Tuning a nanobody against an RlpA-like protein

The target is a bacterial RlpA-like double-psi beta-barrel domain-containing protein.

Target sequence: MTKSTLVLATAALFLGASATQSQAQSRSGRAAYNLPSRHMTTAARYEPIGSILKVTNPHTGKTITVRVDGRGPYNGNRILDLSTGSFKALYGSLGRGVGPVKYTVIKRGK

Starting nanobody, numbered sequentially along the chain: QVQLVESGGGLVQAGGSLRLSCAASGSIKNANFAGWYRQAPGKQRELVAAIISSGEIVYADSVKGRFTLSRDNAKNTVYLQMNSLKPEDTAVYYCNVTLDREYWGQGTQVTVSS

Predicted starting complex, target first:
């Protein structure tokens, strides 16, 4: 495989070593939902428990704030497993199952 | 549509104080996020202070103990009291509120002279 293809993939890797030191860390991917909860929470693939994320539906601009209370998912391009309350707030209903998402880190967990 | 109007910026000597106000054209009582970011020339925009949906207030480490965020729901206004200002606090300060979606103000300049 050519190095140029890997370079394009690394541009999407969010190396975490950006000059902004985690505070400006931004990720895109897909979100699903986990067990029912009214709390504004999520499991997160890349962010420690206790992190606070500003999460946006890139298609509508809807934006919510969630606390990371779990880790995962670890497959594919899914980066969040939102609470059902959070998923409904972001997408309007649970019916789509999985939706596009991006987020920025407001506060990093431990 | 909600509009955010910042005020209270200006030029101040080091050690001085300013109070920024962000008046919203609609209710911010149920905002998921209400707070302030800043951007200095040549730097990335950074969080300064915010109140989130849990009621927790988050401050950047660089401003803890000097800046105080407050919200007046009756006036739909978010305030940033900035005390003991330093030249490194020089930046454009942006109000940011998340309700049904994310809203930004136009920014207000804060310049701290040494």
């Amino acid at each position: 495989m050519t190095k140029s293809t890997l370079v394009l993939a690394t541009a999407a890797l969010f190396l975490g070593a950006s000059a902004t030191q985690s505070q400006a860390q931004s990720r895109s991917g897909r979100a699903a939902y986990n067990l029912p909860s009214r709390h504004m929470t999520t499991a997160a693939r890349y962010e420690p428990i206790g992190s606070i994320l500003k999460v946006t539906n890139p298609h509508t601009g809807k934006t919510i704030t969630v606390r990371v209370d779990g880790r995962g998912p670890y497959n594919g391009n899914r980066i969040l497993d939102l609470s059902t309350g959070s998923f409904k707030a972001l997408y309007g209903s649970l019916g789509r199952g999985v939706g596009p998402v991006k987020y920025t880190v407001i506060k990093r967990g431990k | 549509q909600v509009q955010l109007v910042e005020s209270g910026g200006g030029l101040v000597q080091a050690g001085g104080s300013l109070r920024l106000s962000c008046a919203a054209s609609g209710s911010i009582k149920n905002a998921n996020f209400a707070g302030w970011y800043r951007q200095a020339p040549g730097k990335q925009r950074e969080l300064v202070a915010a109140i989130i949906s849990s009621g927790e207030i988050v401050y950047a480490d660089s401003v803890k103990g000097r800046f105080t965020l407050s919200r007046d729901n009756a006036k739909n206004t978010v305030y940033l009291q900035m005390n003991s200002l330093k030249p490194e606090d020089t930046a454009v300060y942006y109000c940011n509120v998340t309700l049904d979606r994310e809203y930004w103000g136009q920014g207000t300049q804060v310049t701290v002279s040494s």

Every structure and change in binding described here is a computed prediction, not a measurement.

The starting nanobody is our first template, and it has no reliable pose from which to read contacts. What does T98D/E102V do in its CDR3 loop?

Prediction: The variant underperforms in silico. Moving the negative charge from position 102 to 98 leaves the pose uncertain, so no contacts explain the drop.

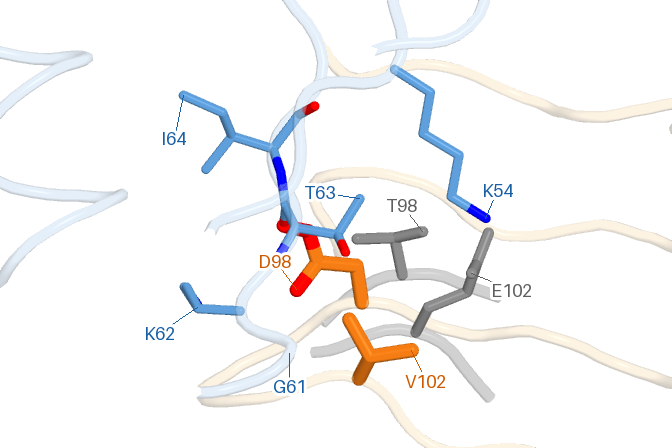
T98D/E102V, with old side chains in gray, new ones in orange, and target K54, G61, K62, T63 and I64 in blue. Here and below, any dashes link polar atoms that lie close in one sampled model; the description keeps to bonds found in a majority of the models.

What about D100Q/E102R, which trades two CDR3 acids for an amide and a positive charge?

Prediction: The effect is negative. The loop is more basic but still has no dependable placement.

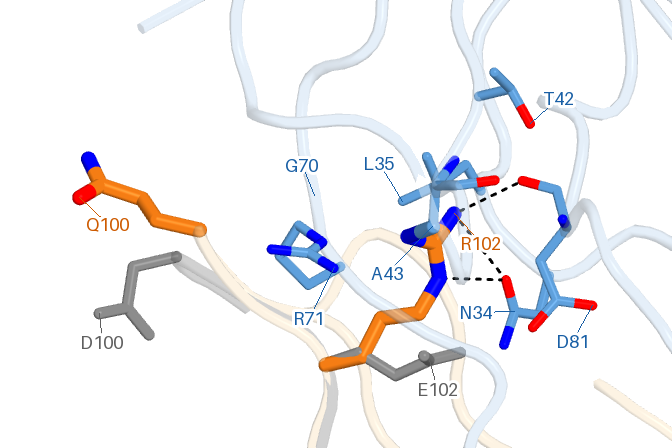
D100Q/E102R with target N34, L35, R71 and D81.

How does T98F/D100V/R101K fare, making CDR3 more hydrophobic and exchanging one basic residue for another?

Prediction: It underperforms the template, and the binding mode stays unresolved.

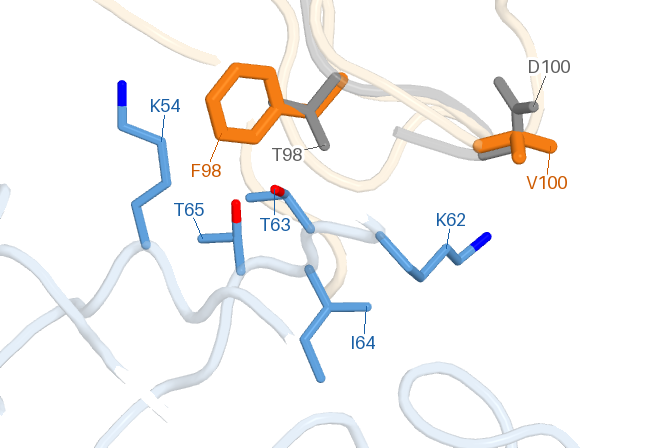
T98F/D100V with target K54 and K62 through T65.

What happens with F33I/N96L/D100E, which removes a CDR1 ring, replaces a CDR3 amide with leucine and lengthens an acid?

Prediction: Together these have a negative effect. Without a trustworthy pose, the cause is unclear.

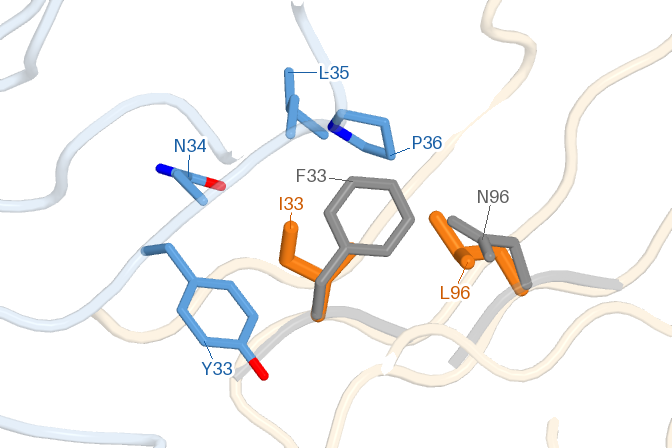
F33I/N96L with target Y33, N34, L35 and P36.

What if E56K/E102T reverses a charge in CDR2 and removes one in CDR3?

Prediction: The template outperforms this variant, which settles on no clear site.

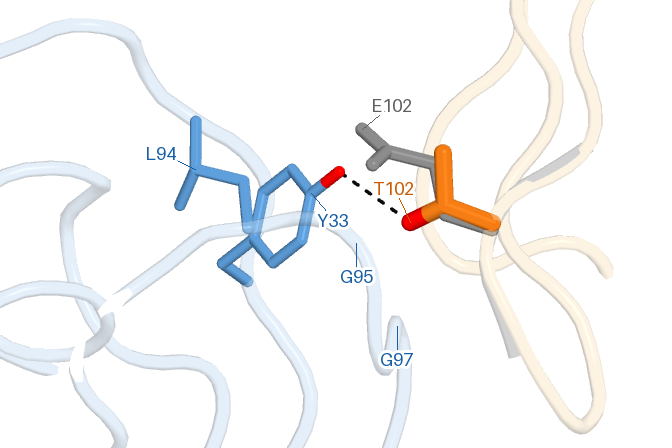
E102T with target Y33, L94, G95 and G97.

How about N32S/E102L, with a smaller polar residue in CDR1 and a hydrophobic one in CDR3?

Prediction: This pair underperforms in silico, again with no reliable contacts to inspect.

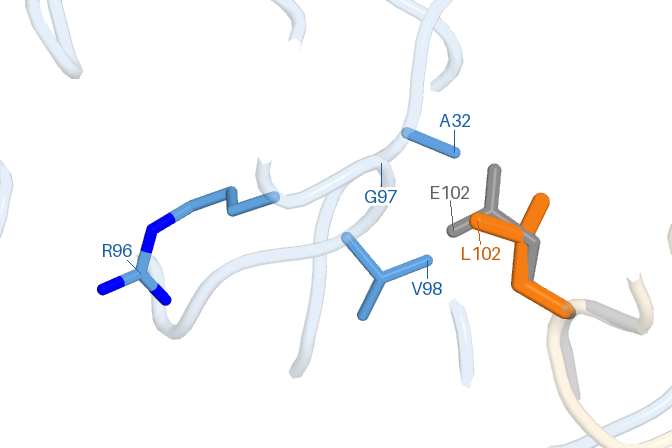
E102L with target A32, R96, G97 and V98.

What does S53V/E56R do, giving CDR2 a branched hydrophobic side chain and a positive charge?

Prediction: The effect is negative, and the nanobody's placement remains in doubt.

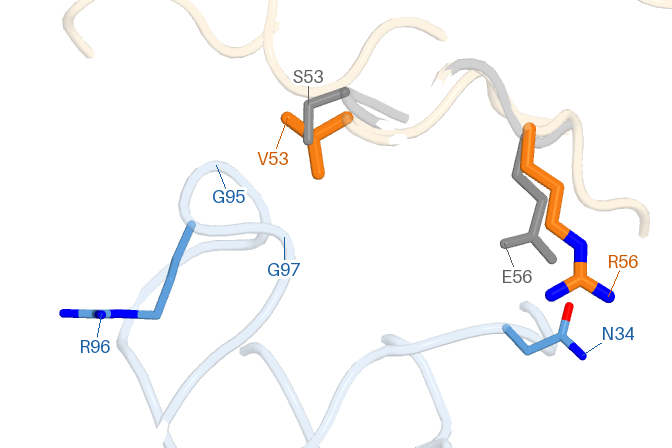
S53V/E56R with target N34, G95, R96 and G97.

What comes of N32F alone, an aromatic ring in place of a CDR1 amide?

Prediction: It underperforms. The loss belongs to this one mutation, though the uncertain pose offers no reason for it.

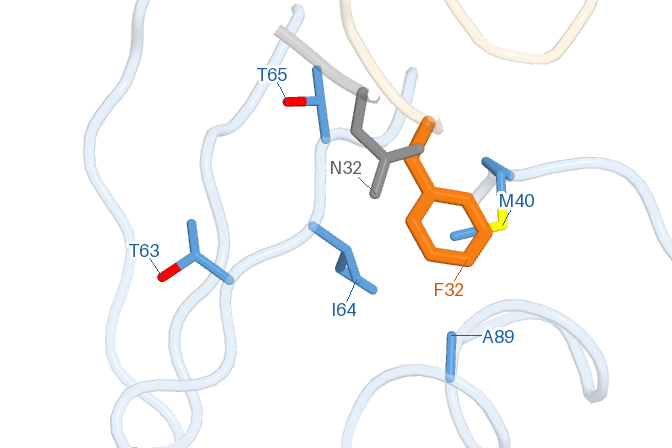
N32F with target M40, T63, I64, T65 and A89.

What about E102D, which keeps a CDR3 acid but shortens it by one carbon?

Prediction: The variant outperforms the starting nanobody in silico and becomes the template. A credible pose appears, with binder D102 forming a salt bridge to target K54. Glutamate carries the same charge, so the difference is probably geometric: the shorter, less flexible aspartate may hold its carboxylate where the lysine can pair with it.

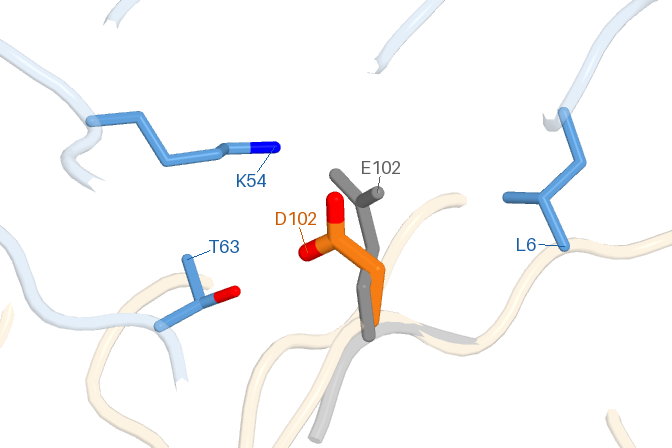
E102D with target L6, K54 and T63.

Binder F33 now rests against target K54 and I106, while binder I52 meets the target's I52 and T65. How does F33M/I52A/D102N fare, changing both along with the salt-bridging aspartate?

Prediction: The effect is strongly negative, and the pose becomes unreliable again. Asparagine lacks the charge for a salt bridge and alanine offers little packing surface. Either could contribute, as could the change at 33.

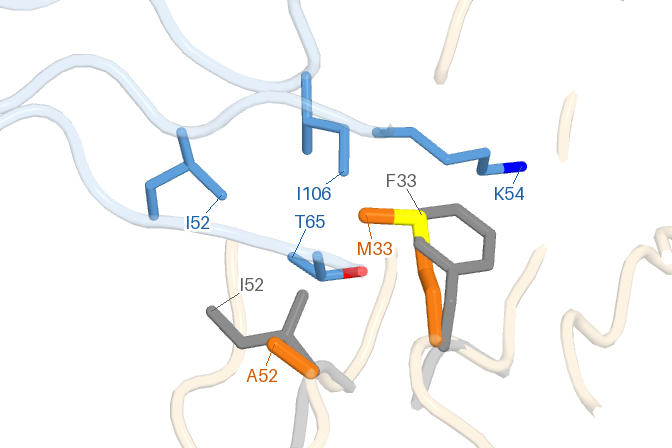
F33M/I52A with target I52, K54, T65 and I106.

Neither S53 nor S54 in the binder's CDR2 keeps a lasting contact with the target. What does S53F/S54K do?

Prediction: The effect is positive, and both mutations join the template. Binder F53 lies against target I52, T65, V66 and R67, while the new lysine finds no consistent partner. The pose shifts, adding packing between binder D102 and target K54 but losing binder E56's salt bridge to target K107 and binder V58's contact with target I106. A ring covering strand surface that serine cannot reach is a plausible reason for the gain, although neither mutation is tested alone.

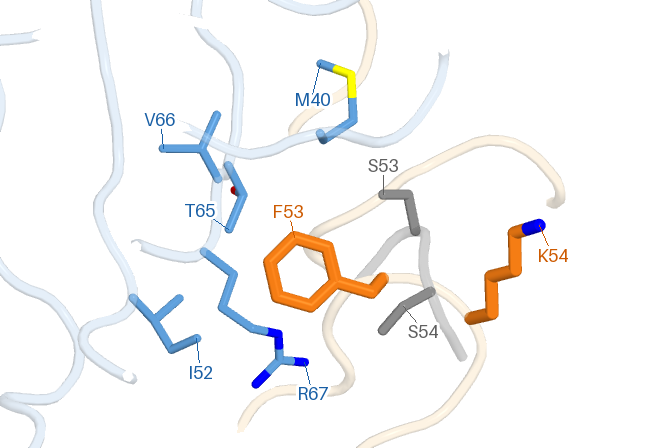
S53F/S54K with target M40, I52, T65, V66 and R67.

Binder N32 only grazes target M40, I64 and T65, and binder T98 sits against target T63. What happens with N32Y/T98V?

Prediction: It underperforms by a wide margin and has no dependable pose. Like N32F, it puts a ring at position 32, where there may be too little room, but this pair alone cannot assign the blame.

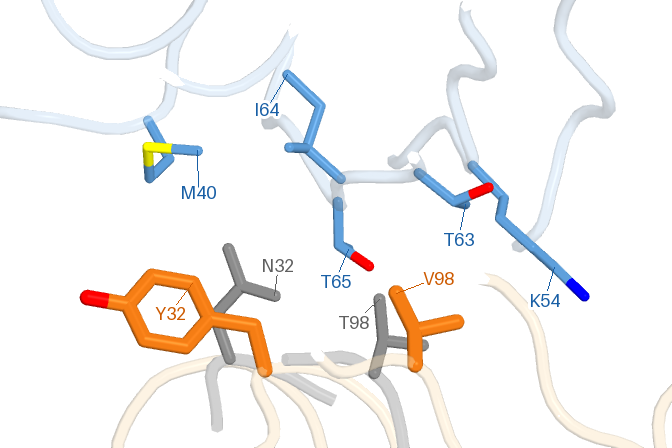
N32Y/T98V with target M40, K54 and T63 through T65.

Binder F33 touches target K54 and I106, binder T98 leans on target T63, and binder D100 shares a backbone-to-backbone hydrogen bond with that same threonine. How does F33L/T98V/D100G fare?

Prediction: It far outperforms the template in silico, and all three mutations carry forward. In a shifted pose, binder V98 contacts target K54, T63 and I64, and binder D102 gains contact with T63 too. Binder L33 retains only target I106, while G100 preserves the backbone bond, which needs no side chain.

Valine is shaped like threonine with a methyl replacing the hydroxyl, so it may better suit the hydrocarbon parts of this patch. The credit is shared, but seeing T98V here makes N32Y the likelier culprit in the previous variant.

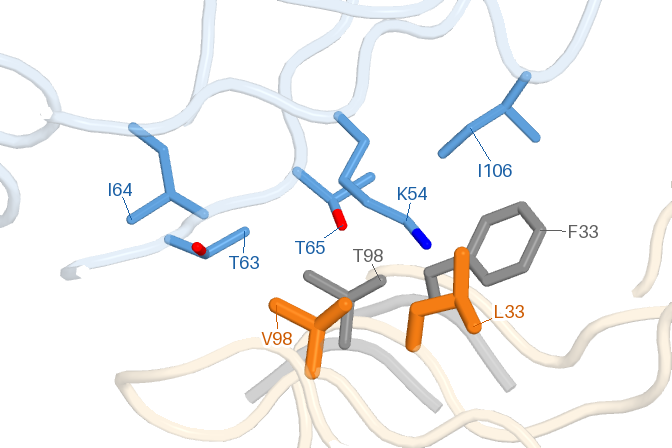
F33L/T98V with target K54, T63, I64, T65 and I106.

With binder V98 nestled against target K54, T63 and I64, what does V98N do?

Prediction: The effect is large and negative. The asparagine still touches target T63 and hydrogen-bonds to its backbone, but gives up K54 and I64. The pose shifts, separating binder L33 from target I106 and binder R101 from target G61. This single mutation suggests that a new hydrogen bond cannot repay the nonpolar packing lost here.

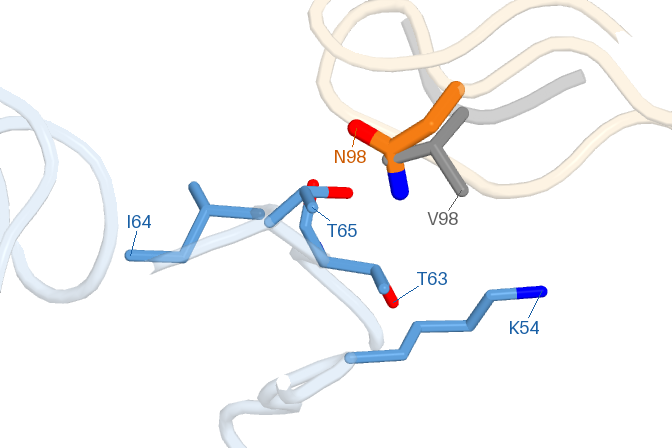
V98N with target K54, T63, I64 and T65.

Binder F53 now spans target M40, I52, T65, V66 and R67, and binder N96 hydrogen-bonds to target K54. What about F53Y/N96S?

Prediction: The template far outperforms it. The tyrosine keeps only target M40, and the serine has no stable contact. As the pose moves, binder N32 gains a backbone hydrogen bond to target T65, but binder E56 loses a salt bridge to target R67. The added hydroxyl may fit poorly on the patch, and serine may be too short to reach the lysine. These possibilities cannot be separated.

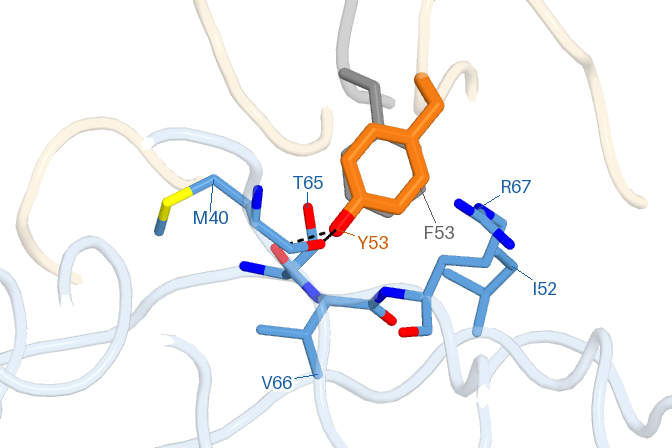
F53Y with target M40, I52, T65, V66 and R67.

At the end of CDR2, binder V58 rests on target K107, which binder Y59 merely brushes. What comes of V58I/Y59N?

Prediction: The effect is positive, making this the new template. Binder I58 keeps the contact with target K107, N59 adds a backbone hydrogen bond to it, and binder N32 now hydrogen-bonds to the backbone of target T65. Shedding the bulky tyrosine may let this stretch settle closer, though the larger isoleucine could also help.

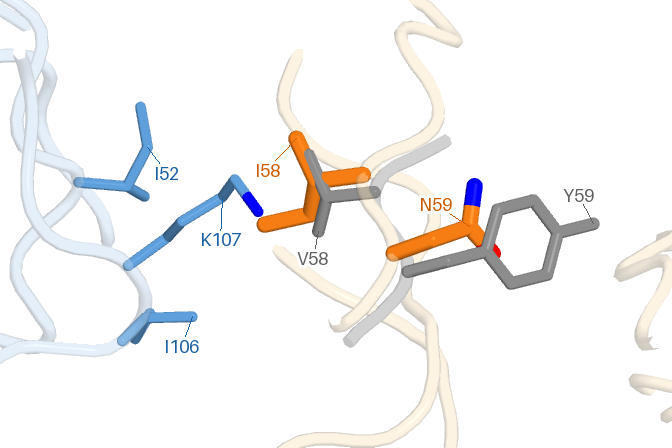
V58I/Y59N with target I52, I106 and K107.

Binder N32 engages target T65, binder L33 touches target I106, and binder R101 hydrogen-bonds to the backbone of target T60 while lying against G61. How does N32Y/L33N/R101S fare?

Prediction: It underperforms heavily in silico, leaving no reliable pose. A ring at 32, a polar group facing isoleucine and a shorter reach at 101 are all possible causes.

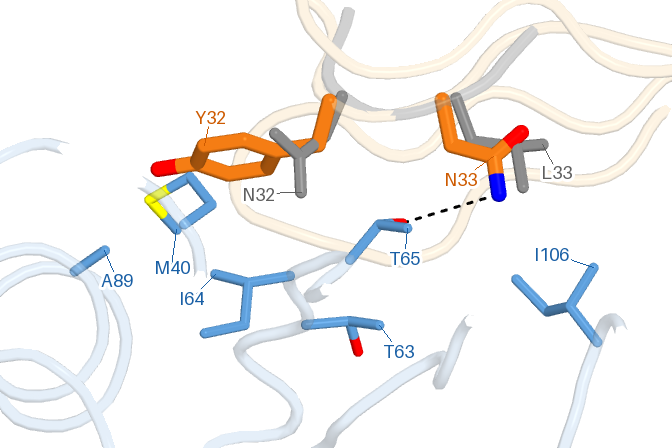
N32Y/L33N with target M40, T65, A89 and I106.

Binder R101 reaches target T60 and G61, while binder D102 touches target T63 and holds the salt bridge to target K54. What if R101F/D102M makes both hydrophobic?

Prediction: The effect is strongly negative. Phenylalanine contacts target G61 and K62, and methionine contacts target K54 and T63, but the T60 hydrogen bond and the salt bridge are gone. Binder N32 and Y37 gain hydrogen bonds to target T65 and K54 respectively, while binder N59 loses its bond to target K107. Packing alone seems a poor substitute for polar pairing here.

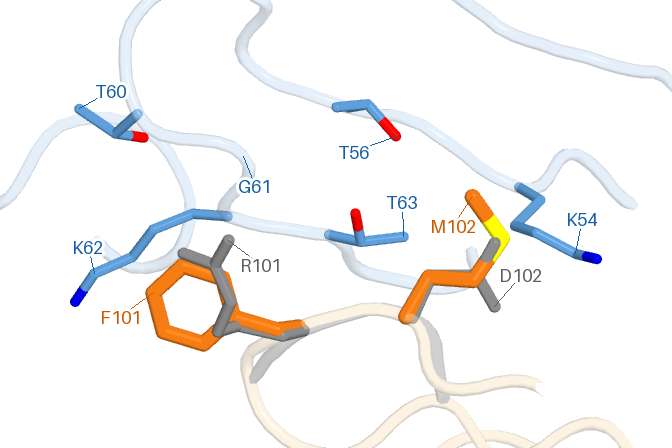
R101F/D102M with target K54, T60, G61, K62 and T63.

The best design overall is the template left by V58I/Y59N. It carries F33L/S53F/S54K/V58I/Y59N/T98V/D100G/E102D, has a confidently modelled interface and far outperforms the starting nanobody in silico.

Final sequence: QVQLVESGGGLVQAGGSLRLSCAASGSIKNANLAGWYRQAPGKQRELVAAIIFKGEIINADSVKGRFTLSRDNAKNTVYLQMNSLKPEDTAVYYCNVVLGRDYWGQGTQVTVSS

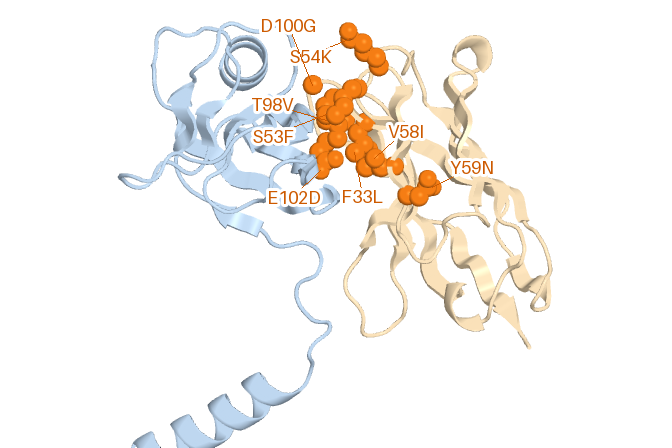
The final complex, with the target in pale blue, the binder in pale orange and mutated side chains as orange spheres.

The predictions favor a binder that covers the target's strands with nonpolar side chains and pairs with the basic residues among them. In CDR3, that means a short acid at 102 for target K54 and valine at 98 against target K54, T63 and I64, the two choices backed by single mutations. Around them, binder N96 hydrogen-bonds to target K54, G100 pairs with the backbone of target T63, and R101 reaches the backbone of target T60.

Elsewhere, the favored design places phenylalanine at 53 across target M40, I52 and T65 through R67, isoleucine at 52 on target I52, and leucines at 33 and framework position 47 on target I106. Binder N32 hydrogen-bonds to target T65, and E56 pairs with target R67. Binder I58, N59 and framework D61 meet target K107 through packing, a backbone hydrogen bond and a salt bridge.

The predictions argue against aromatic rings at 32, asparagine at 98 and the longer glutamate at 102. With less certainty, because the mutations come in groups, they also disfavor removing the charge at 102, tyrosine at 53, a polar residue at 33, and shorter side chains at 52, 96 or 101.